Mutating a nanobody against a Streptomyces RusA nuclease

The starting design is a nanobody that lays its three binding loops, CDR1 to CDR3, across strands and neighbouring loops of its target, a RusA family crossover junction endodeoxyribonuclease from Streptomyces.

Target: MGTSIDIQRLITDGGYRPCPSCPAVLRPTTTRCPHCRTTLPVASADATPQKKTTRPRLATVTEAALGSLQNLPERRLTFTVIGTPVTQGSVEVPAPGVVKYSRELREWRRQINAAAQKVCGTDWEPANCPLVMSAVFTLPRPKSAPKTRAVHAATKPDIDKLIRAVQDALSPADKKAFRVYTEDSRIVGYDIGPHKTYPTPLGTHDWALPEPGVTIAVTPAPSAALRQDIA

Starting nanobody: QVQLQESGGGLVQPGGSLRLSCAASGSISQYPKVGWYRQPPGKQREWVATIYDVDFTKYADSVKGRFAISRDNAKNTVYLQMNDLKPEDTAVYYCNARTFYDDSWGQGTQVTVSS

The predicted pose of the binder on its target:
């Protein structure tokens, strides 16, 4: 079966070009696609990649796109952050016409980033491939909630704003800061969650924590199938 | 998936102590929840204790104050210290390690508390 390939990296960094007729990604000098036999236009000098490095193999490019995720068991990064989750939309208005992220949001994002860096280490190469994220948020239980039965966390904060704060924390705007992945657009979907729940034992999710926090996982997305008639 | 091996079970008198060990074949640090369960004779498996990847612990009410779970990520081992043992603690004890994706169980170790 299929190869885990970062097609965008082949094109942007490797000088490869997509076949106009099939899903193959081809070297810039290829004039006839070996997969579907479509004749390709001759690459112009302006279209030739500026990098004159080694010839990347498909498997090698896939491993490079994973960055340091390739070194983790099952290529999965998992970690827990303790603290009250804060939404991405939390802002302060310290003066008329002035809006900034709240101190609580800035600190929450810093905590998420620091927890990830503790697991990843200081030599982490960010992933630049399609990724899937999982997250289960545990929120403080309101005093009005029943004392003896589980109920869903069906009030604010909104789940989409909670997951957005996590995504941004792991690829912060400061390019010098630690990041798990190169940019949050690499997240193509979610697997487990995102969910919000109250703490165990009266939470509504198997991954509810005993206190407020979040458990996060980042894994490579399943690769798109690549035609296997390259020989 | 990590493979788990429990050890340290045995026969002990009421009021005695045992320490169970759970050795993992790989990096246990990537498992956010690691815990102990037990299956008393003729009953369903029940939760005993959990330790998280941030050194946060929880215990079943029946064992609070008597049992202590700990983990040593450098040795890929999780422990259950059981003190003041009672006949109702008699069970097969299982180690469990979980991620969102994996649910790994050991083979179990027998603990028998009998005078």
């Amino acid at each position: 079966m299929g190869t885990s390939i970062d097609i965008q990296r082949l094109i942007t960094d490797g000088g490869y070009r997509p076949c106009p007729s099939c899903p193959a990604v081809l070297r810039p000098t290829t004039t006839r696609c070996p997969h579907c036999r479509t004749t390709l236009p001759v690459a112009s000098a302006d279209a030739t990649p500026q990098k004159k490095t080694t010839r990347p193999r498909l498997a090698t490019v896939t491993e490079a796109a994973l960055g340091s995720l390739q070194n983790l068991p099952e290529r999965r990064l998992t970690f827990t952050v303790i603290g009250t989750p804060v939404t991405q939309g939390s802002v302060e208005v310290p003066a008329p016409g002035v809006v900034k992220y709240s101190r609580e949001l800035r600190e929450w994002r810093r905590q998420i980033n620091a927890a990830a860096q503790k697991v990843c280490g200081t030599d982490w190469e960010p992933a630049n491939c399609p990724l899937v994220m999982s997250a289960v948020f545990t929120l403080p239980r309101p005093k009005s909630a029943p004392k003896t039965r589980a109920v869903h966390a069906a009030t604010k904060p909104d789940i989409d704003k909670l997951i957005r704060a996590v995504q941004d924390a792991l690829s912060p705007a400061d390019k010098k800061a630690f990041r798990v992945y190169t940019e949050d657009s690499r997240i193509v979907g979610y697997d487990i969650g995102p969910h919000k729940t109250y703490p165990t034992p009266l939470g509504t999710h198997d991954w509810a924590l005993p206190e407020p926090g979040v458990t996060i996982a980042v894994t490579p997305a399943p690769s798109a199938a690549l035609r296997q008639d390259i020989a | 998936q990590v493979q788990l091996q429990e050890s340290g079970g045995g026969l002990v008198q009421p009021g005695g102590s045992l320490r169970l060990s759970c050795a993992a074949s790989g990096s246990i640090s990537q498992y956010p929840k690691v815990g102990w369960y037990r299956q008393p004779p003729g009953k369903q498996r029940e939760w005993v204790a959990t330790i998280y990847d941030v050194d946060f612990t929880k215990y079943a009410d029946s064992v609070k104050g008597r049992f202590a779970i700990s983990r040593d990520n450098a040795k890929n081992t999780v422990y259950l210290q059981m003190n003041d043992l009672k006949p109702e603690d008699t069970a097969v004890y299982y180690c469990n390690a979980r991620t969102f994706y994996d649910d790994s169980w050991g083979q179990g170790t027998q603990v028998t508390v009998s005078s």

Numbering is sequential along each chain and follows no antibody scheme. CDR1 meets target Trp207, CDR2 spans target Thr80 and Pro210, and CDR3 sets two aromatic rings against the strands. All structures and outcomes here come from computation, and none is measured. Each variant is built on the best design so far, the incumbent, and compared with it.

1. Problem: In CDR3, Phe100 nestles among target residues including Val136, Ile192 and Trp207. Its neighbour Tyr101 touches target Arg76, Asp191 and Thr219 and hydrogen-bonds to Ser134. What does p.Phe100Gln/p.Tyr101Asp do? Solution: Predicted affinity falls steeply, and the nanobody cannot be placed reliably. Polar side chains probably cover this largely hydrophobic patch poorly.

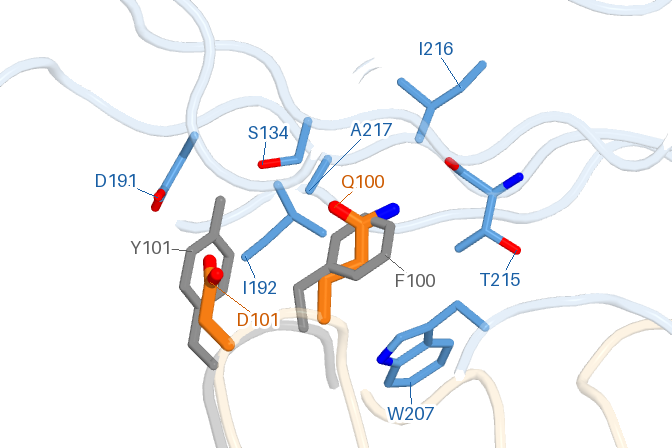
Mutations p.Phe100Gln/p.Tyr101Asp on the earlier pose, with old side chains gray, new ones orange and target residues, including Ile192 and Trp207, blue. Only one of the repeated predictions is pictured each time, with dashes for its possible hydrogen bonds; some don't hold up in repeat predictions, and the text doesn't count them.

2. Problem: Asp53 in CDR2 hydrogen-bonds to target Thr80, while Arg98 in CDR3 forms a salt bridge with target Asp206 and leans on Trp207. How does p.Asp53Ala/p.Arg98Tyr fare? Solution: It underperforms badly in silico, leaving the binding mode uncertain. Removing polar contacts from two loops at once may explain this.

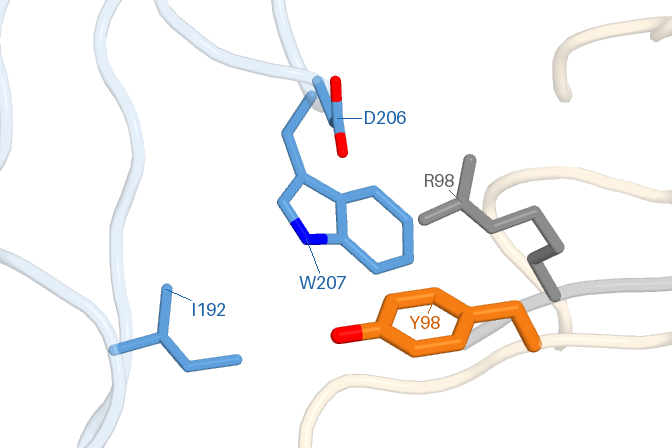
Mutation p.Arg98Tyr beside target Ile192, Asp206 and Trp207.

3. Problem: In CDR2, Tyr52 rests against target Leu209 and Pro210, and binder Lys58 touches the same proline. What follows from p.Tyr52Asn/p.Lys58Arg? Solution: The modelled interaction gets much weaker, and no dependable structure emerges. Losing the ring against this nonpolar loop is a plausible cause, although the arginine may contribute.

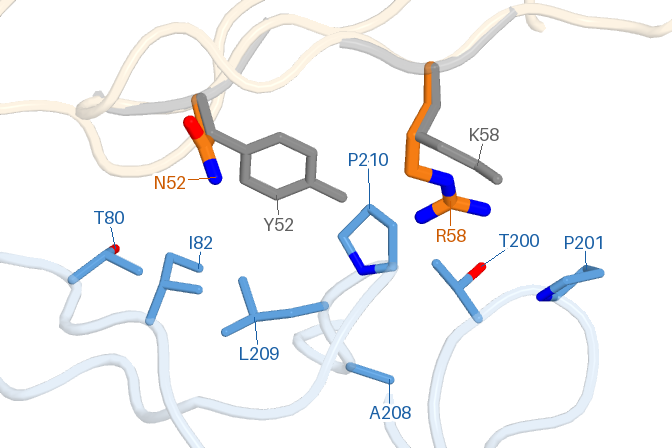
Mutations p.Tyr52Asn/p.Lys58Arg on the earlier pose, near target Leu209 and Pro210.

4. Problem: Binder Tyr52 covers target Leu209 and Pro210, and binder Arg98 pairs with target Asp206. What about p.Tyr52Ile/p.Arg98Asn? Solution: The variant is far inferior by the score, and its placement is unresolved. Isoleucine lacks the ring's breadth and asparagine lacks arginine's charge, so either could be responsible.

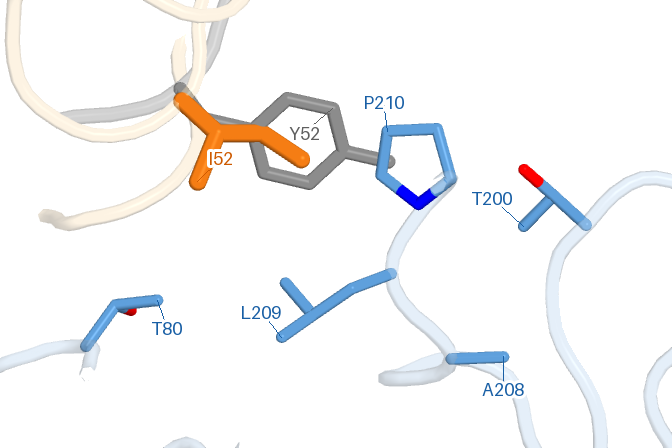
Mutation p.Tyr52Ile beside target Leu209 and Pro210.

5. Problem: Binder Tyr101 hydrogen-bonds to target Ser134. What happens when p.Tyr101Phe removes its hydroxyl? Solution: Predicted affinity is essentially unchanged, and the incumbent stays. The bond goes, but the ring still meets target Arg76, Asp191 and Thr219 and adds Ala217, suggesting that the hydroxyl is dispensable.

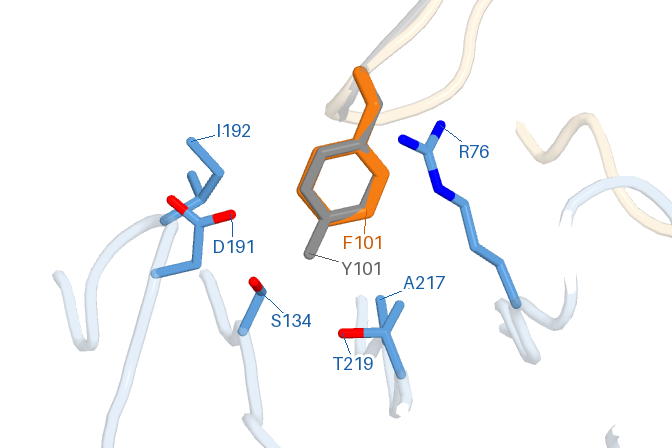
Mutation p.Tyr101Phe among target Arg76, Ser134 and Ala217.

6. Problem: In CDR2, Asp53 bonds to target Thr80, and nearby Phe56 lies against target Pro210 and Glu211. Where does p.Asp53Leu/p.Phe56Tyr lead? Solution: Predicted affinity falls sharply, with no trustworthy docking arrangement. Leucine's inability to make aspartate's hydrogen bonds may matter, but the added hydroxyl cannot be ruled out.

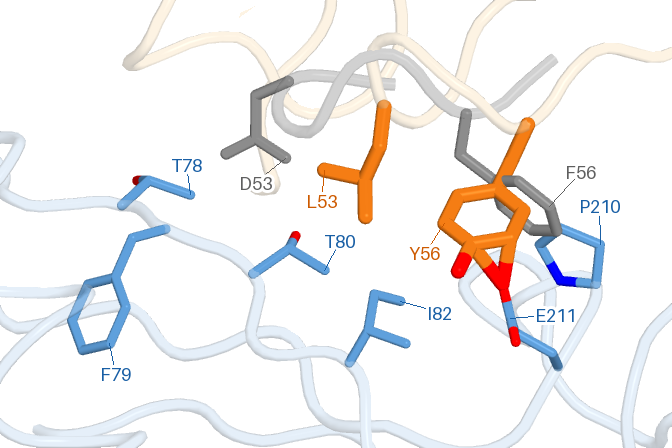
Mutations p.Asp53Leu/p.Phe56Tyr near target Thr80, Pro210 and Glu211.

7. Problem: In CDR3, Tyr101 sits by target Arg76, Ser134 and Asp191, whereas binder Asp103 has no lasting partner. How does p.Tyr101Trp/p.Asp103Lys compare? Solution: It outperforms in silico and becomes the incumbent. The tryptophan covers target Arg76, Ile192, Ala217 and Thr219 and hydrogen-bonds to Asp191, while the lysine stays unpaired. The larger ring may fit better, though the charge reversal could also help at a distance.

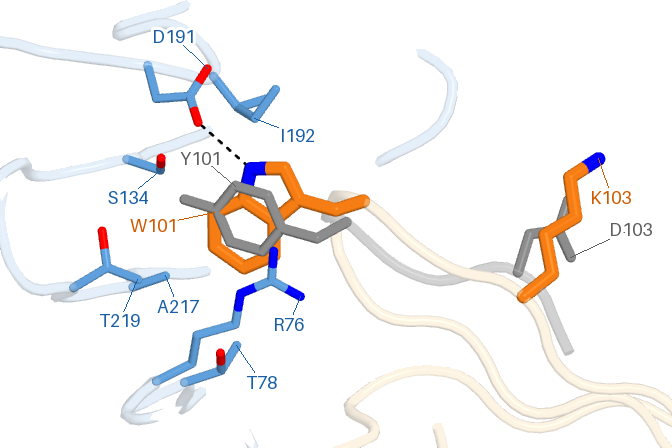
Mutations p.Tyr101Trp/p.Asp103Lys with target Arg76, Asp191 and Ile192.

8. Problem: Gln30 in CDR1 hydrogen-bonds to the backbone of target Thr78. What is the effect of p.Gln30Arg? Solution: The modelled interaction gets weaker. Arginine instead lies against target Leu72 and Pro73, and binder Lys33 loses a salt bridge to target Asp206. The new packing apparently fails to repay the lost polar contacts.

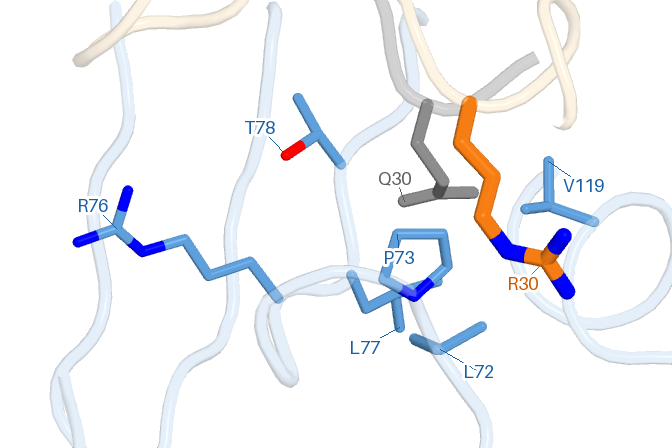
Mutation p.Gln30Arg near target Leu72, Pro73 and Thr78.

9. Problem: Binder Tyr52 contacts target Leu209 and Pro210, and binder Arg98 engages target Asp206 and Trp207. What comes of p.Tyr52Arg/p.Arg98Gly? Solution: This variant greatly underperforms in silico and finds no convincing orientation. Likely liabilities are a charge beside nonpolar residues and a flexible glycine with no side chain to offer.

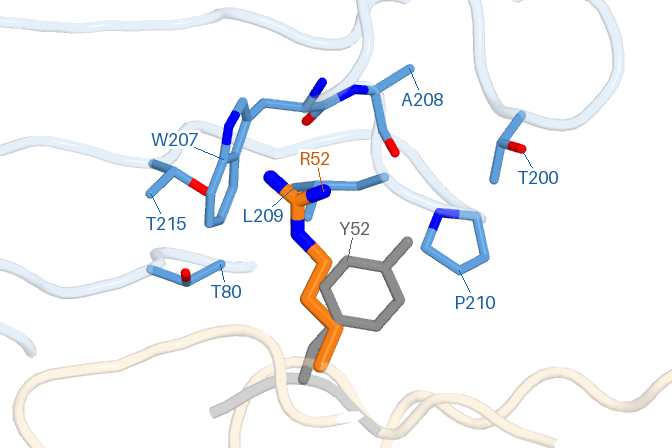
Mutation p.Tyr52Arg on the earlier pose, near target Trp207, Leu209 and Pro210.

10. Problem: Val54 in CDR2 touches target Thr80 and Ile82. Does p.Val54Leu help or hurt? Solution: Predicted affinity falls. Leucine contacts target Ala115 and Lys118 on a helix instead, suggesting that the longer side chain fits poorly in valine's place against the strand.

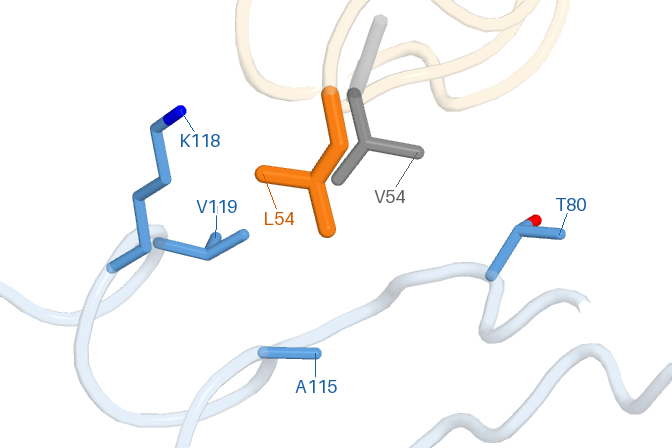
Mutation p.Val54Leu near target Thr80, Ala115 and Lys118, with the old binder laid onto the new pose.

11. Problem: Lys58 in CDR2 now touches target Thr200 and Pro210. What does p.Lys58Tyr bring? Solution: The variant is superior by the score and is carried forward. Tyrosine lies against target Pro210 and Glu211, hydrogen-bonding to the latter, and binder Asp55 gains a salt bridge to target Lys118. These gains seem to outweigh losses elsewhere, including binder Lys33's bridge to target Asp206.

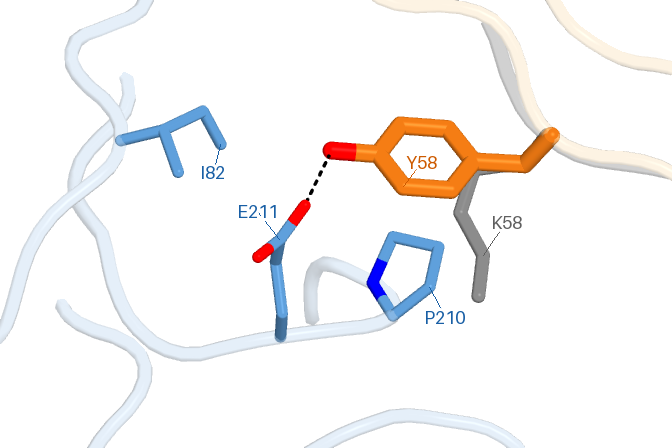
Mutation p.Lys58Tyr near target Pro210 and Glu211, with the old binder laid onto the new pose.

12. Problem: Lys33 in CDR1 and Arg98 in CDR3 both touch target Trp207, and the arginine pairs with target Asp206. What results from p.Lys33Arg/p.Arg98Ser? Solution: Predicted affinity rises, giving a new incumbent. Both new residues touch target Trp207, and binder Arg33 engages target Asp206 through a salt bridge and a hydrogen bond to its backbone. Binder Lys103 also pairs with that aspartate, and binder Thr99's backbone bonds to target Trp207. Serine perhaps makes room while other cations take over, but neither mutation is tested alone.

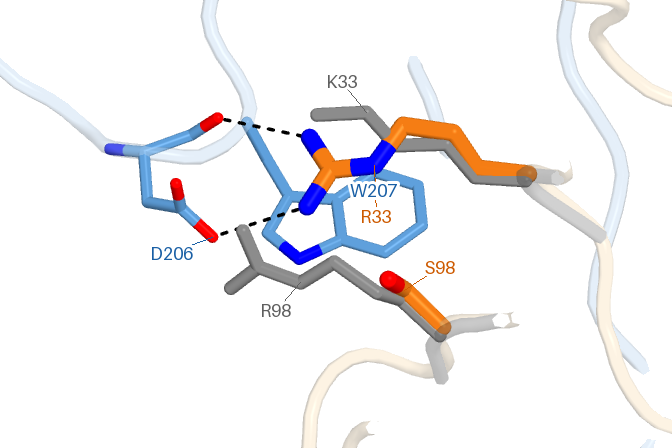
Mutations p.Lys33Arg/p.Arg98Ser beside target Asp206 and Trp207.

13. Problem: Thr99 in CDR3 bonds to target Trp207 through its own backbone. Does p.Thr99Ile make a difference? Solution: The modelled interaction gets weaker. Isoleucine only grazes target Arg76 and Trp207, the backbone bond disappears, and binder Asp102 loses its salt bridge to target Arg76. The bulkier side chain probably shifts the loop.

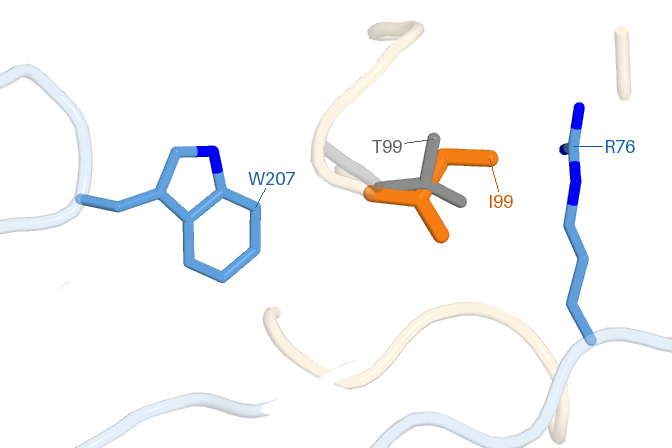
Mutation p.Thr99Ile near target Arg76 and Trp207.

14. Problem: Binder Arg33 holds target Asp206 and Trp207, and binder Phe56 now rests on target Thr80 and Ile82. How does p.Arg33Val/p.Phe56Gln perform? Solution: It is far inferior by the score. Valine retains only target Trp207, and glutamine merely brushes target Ile82 and Glu211. Lost charge pairing and lost aromatic packing may both contribute.

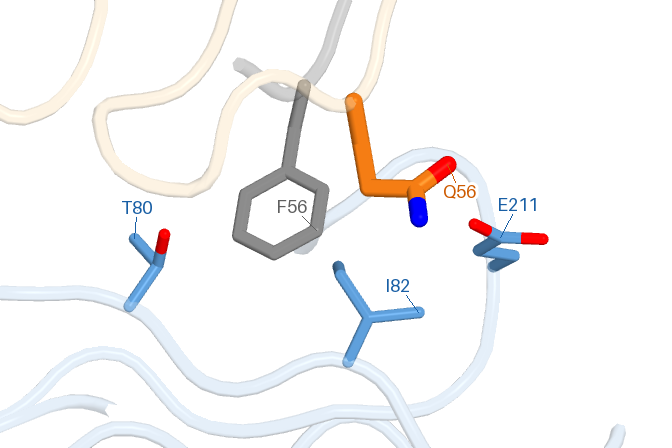
Mutation p.Phe56Gln near target Thr80, Ile82 and Glu211.

The best design is variant 12, which carries p.Lys33Arg/p.Lys58Tyr/p.Arg98Ser/p.Tyr101Trp/p.Asp103Lys. It far outperforms the start in silico, and its interface is predicted with confidence.

Final nanobody: QVQLQESGGGLVQPGGSLRLSCAASGSISQYPRVGWYRQPPGKQREWVATIYDVDFTYYADSVKGRFAISRDNAKNTVYLQMNDLKPEDTAVYYCNASTFWDKSWGQGTQVTVSS

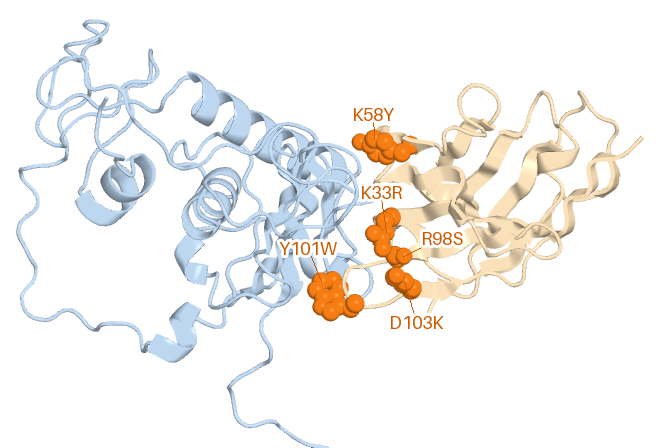
The final complex, with the target pale blue, the binder pale orange and the changed side chains as orange spheres.

What does this target want from a binder? The predictions favor aromatic residues on two patches: binder Phe100 and Trp101 around target Ile192 and Ala217, and binder Tyr52 and Tyr58 around target Pro210. They also favor positive charge facing target Asp206, supplied by binder Arg33 and Lys103 alongside a small Ser98. Around this core, binder Phe56 covers target Ile82, and binder Asp53, Asp55 and Asp102 meet target Thr80, Lys118 and Arg76, respectively.

The predictions disfavor arginine at binder position 30, leucine at 54 and isoleucine at 99. On the less direct evidence of paired mutations, they also argue against removing the binder's rings at 52, 56, 100 and 101, making position 53 nonpolar, or taking an arginine away from target Asp206 without supplying another.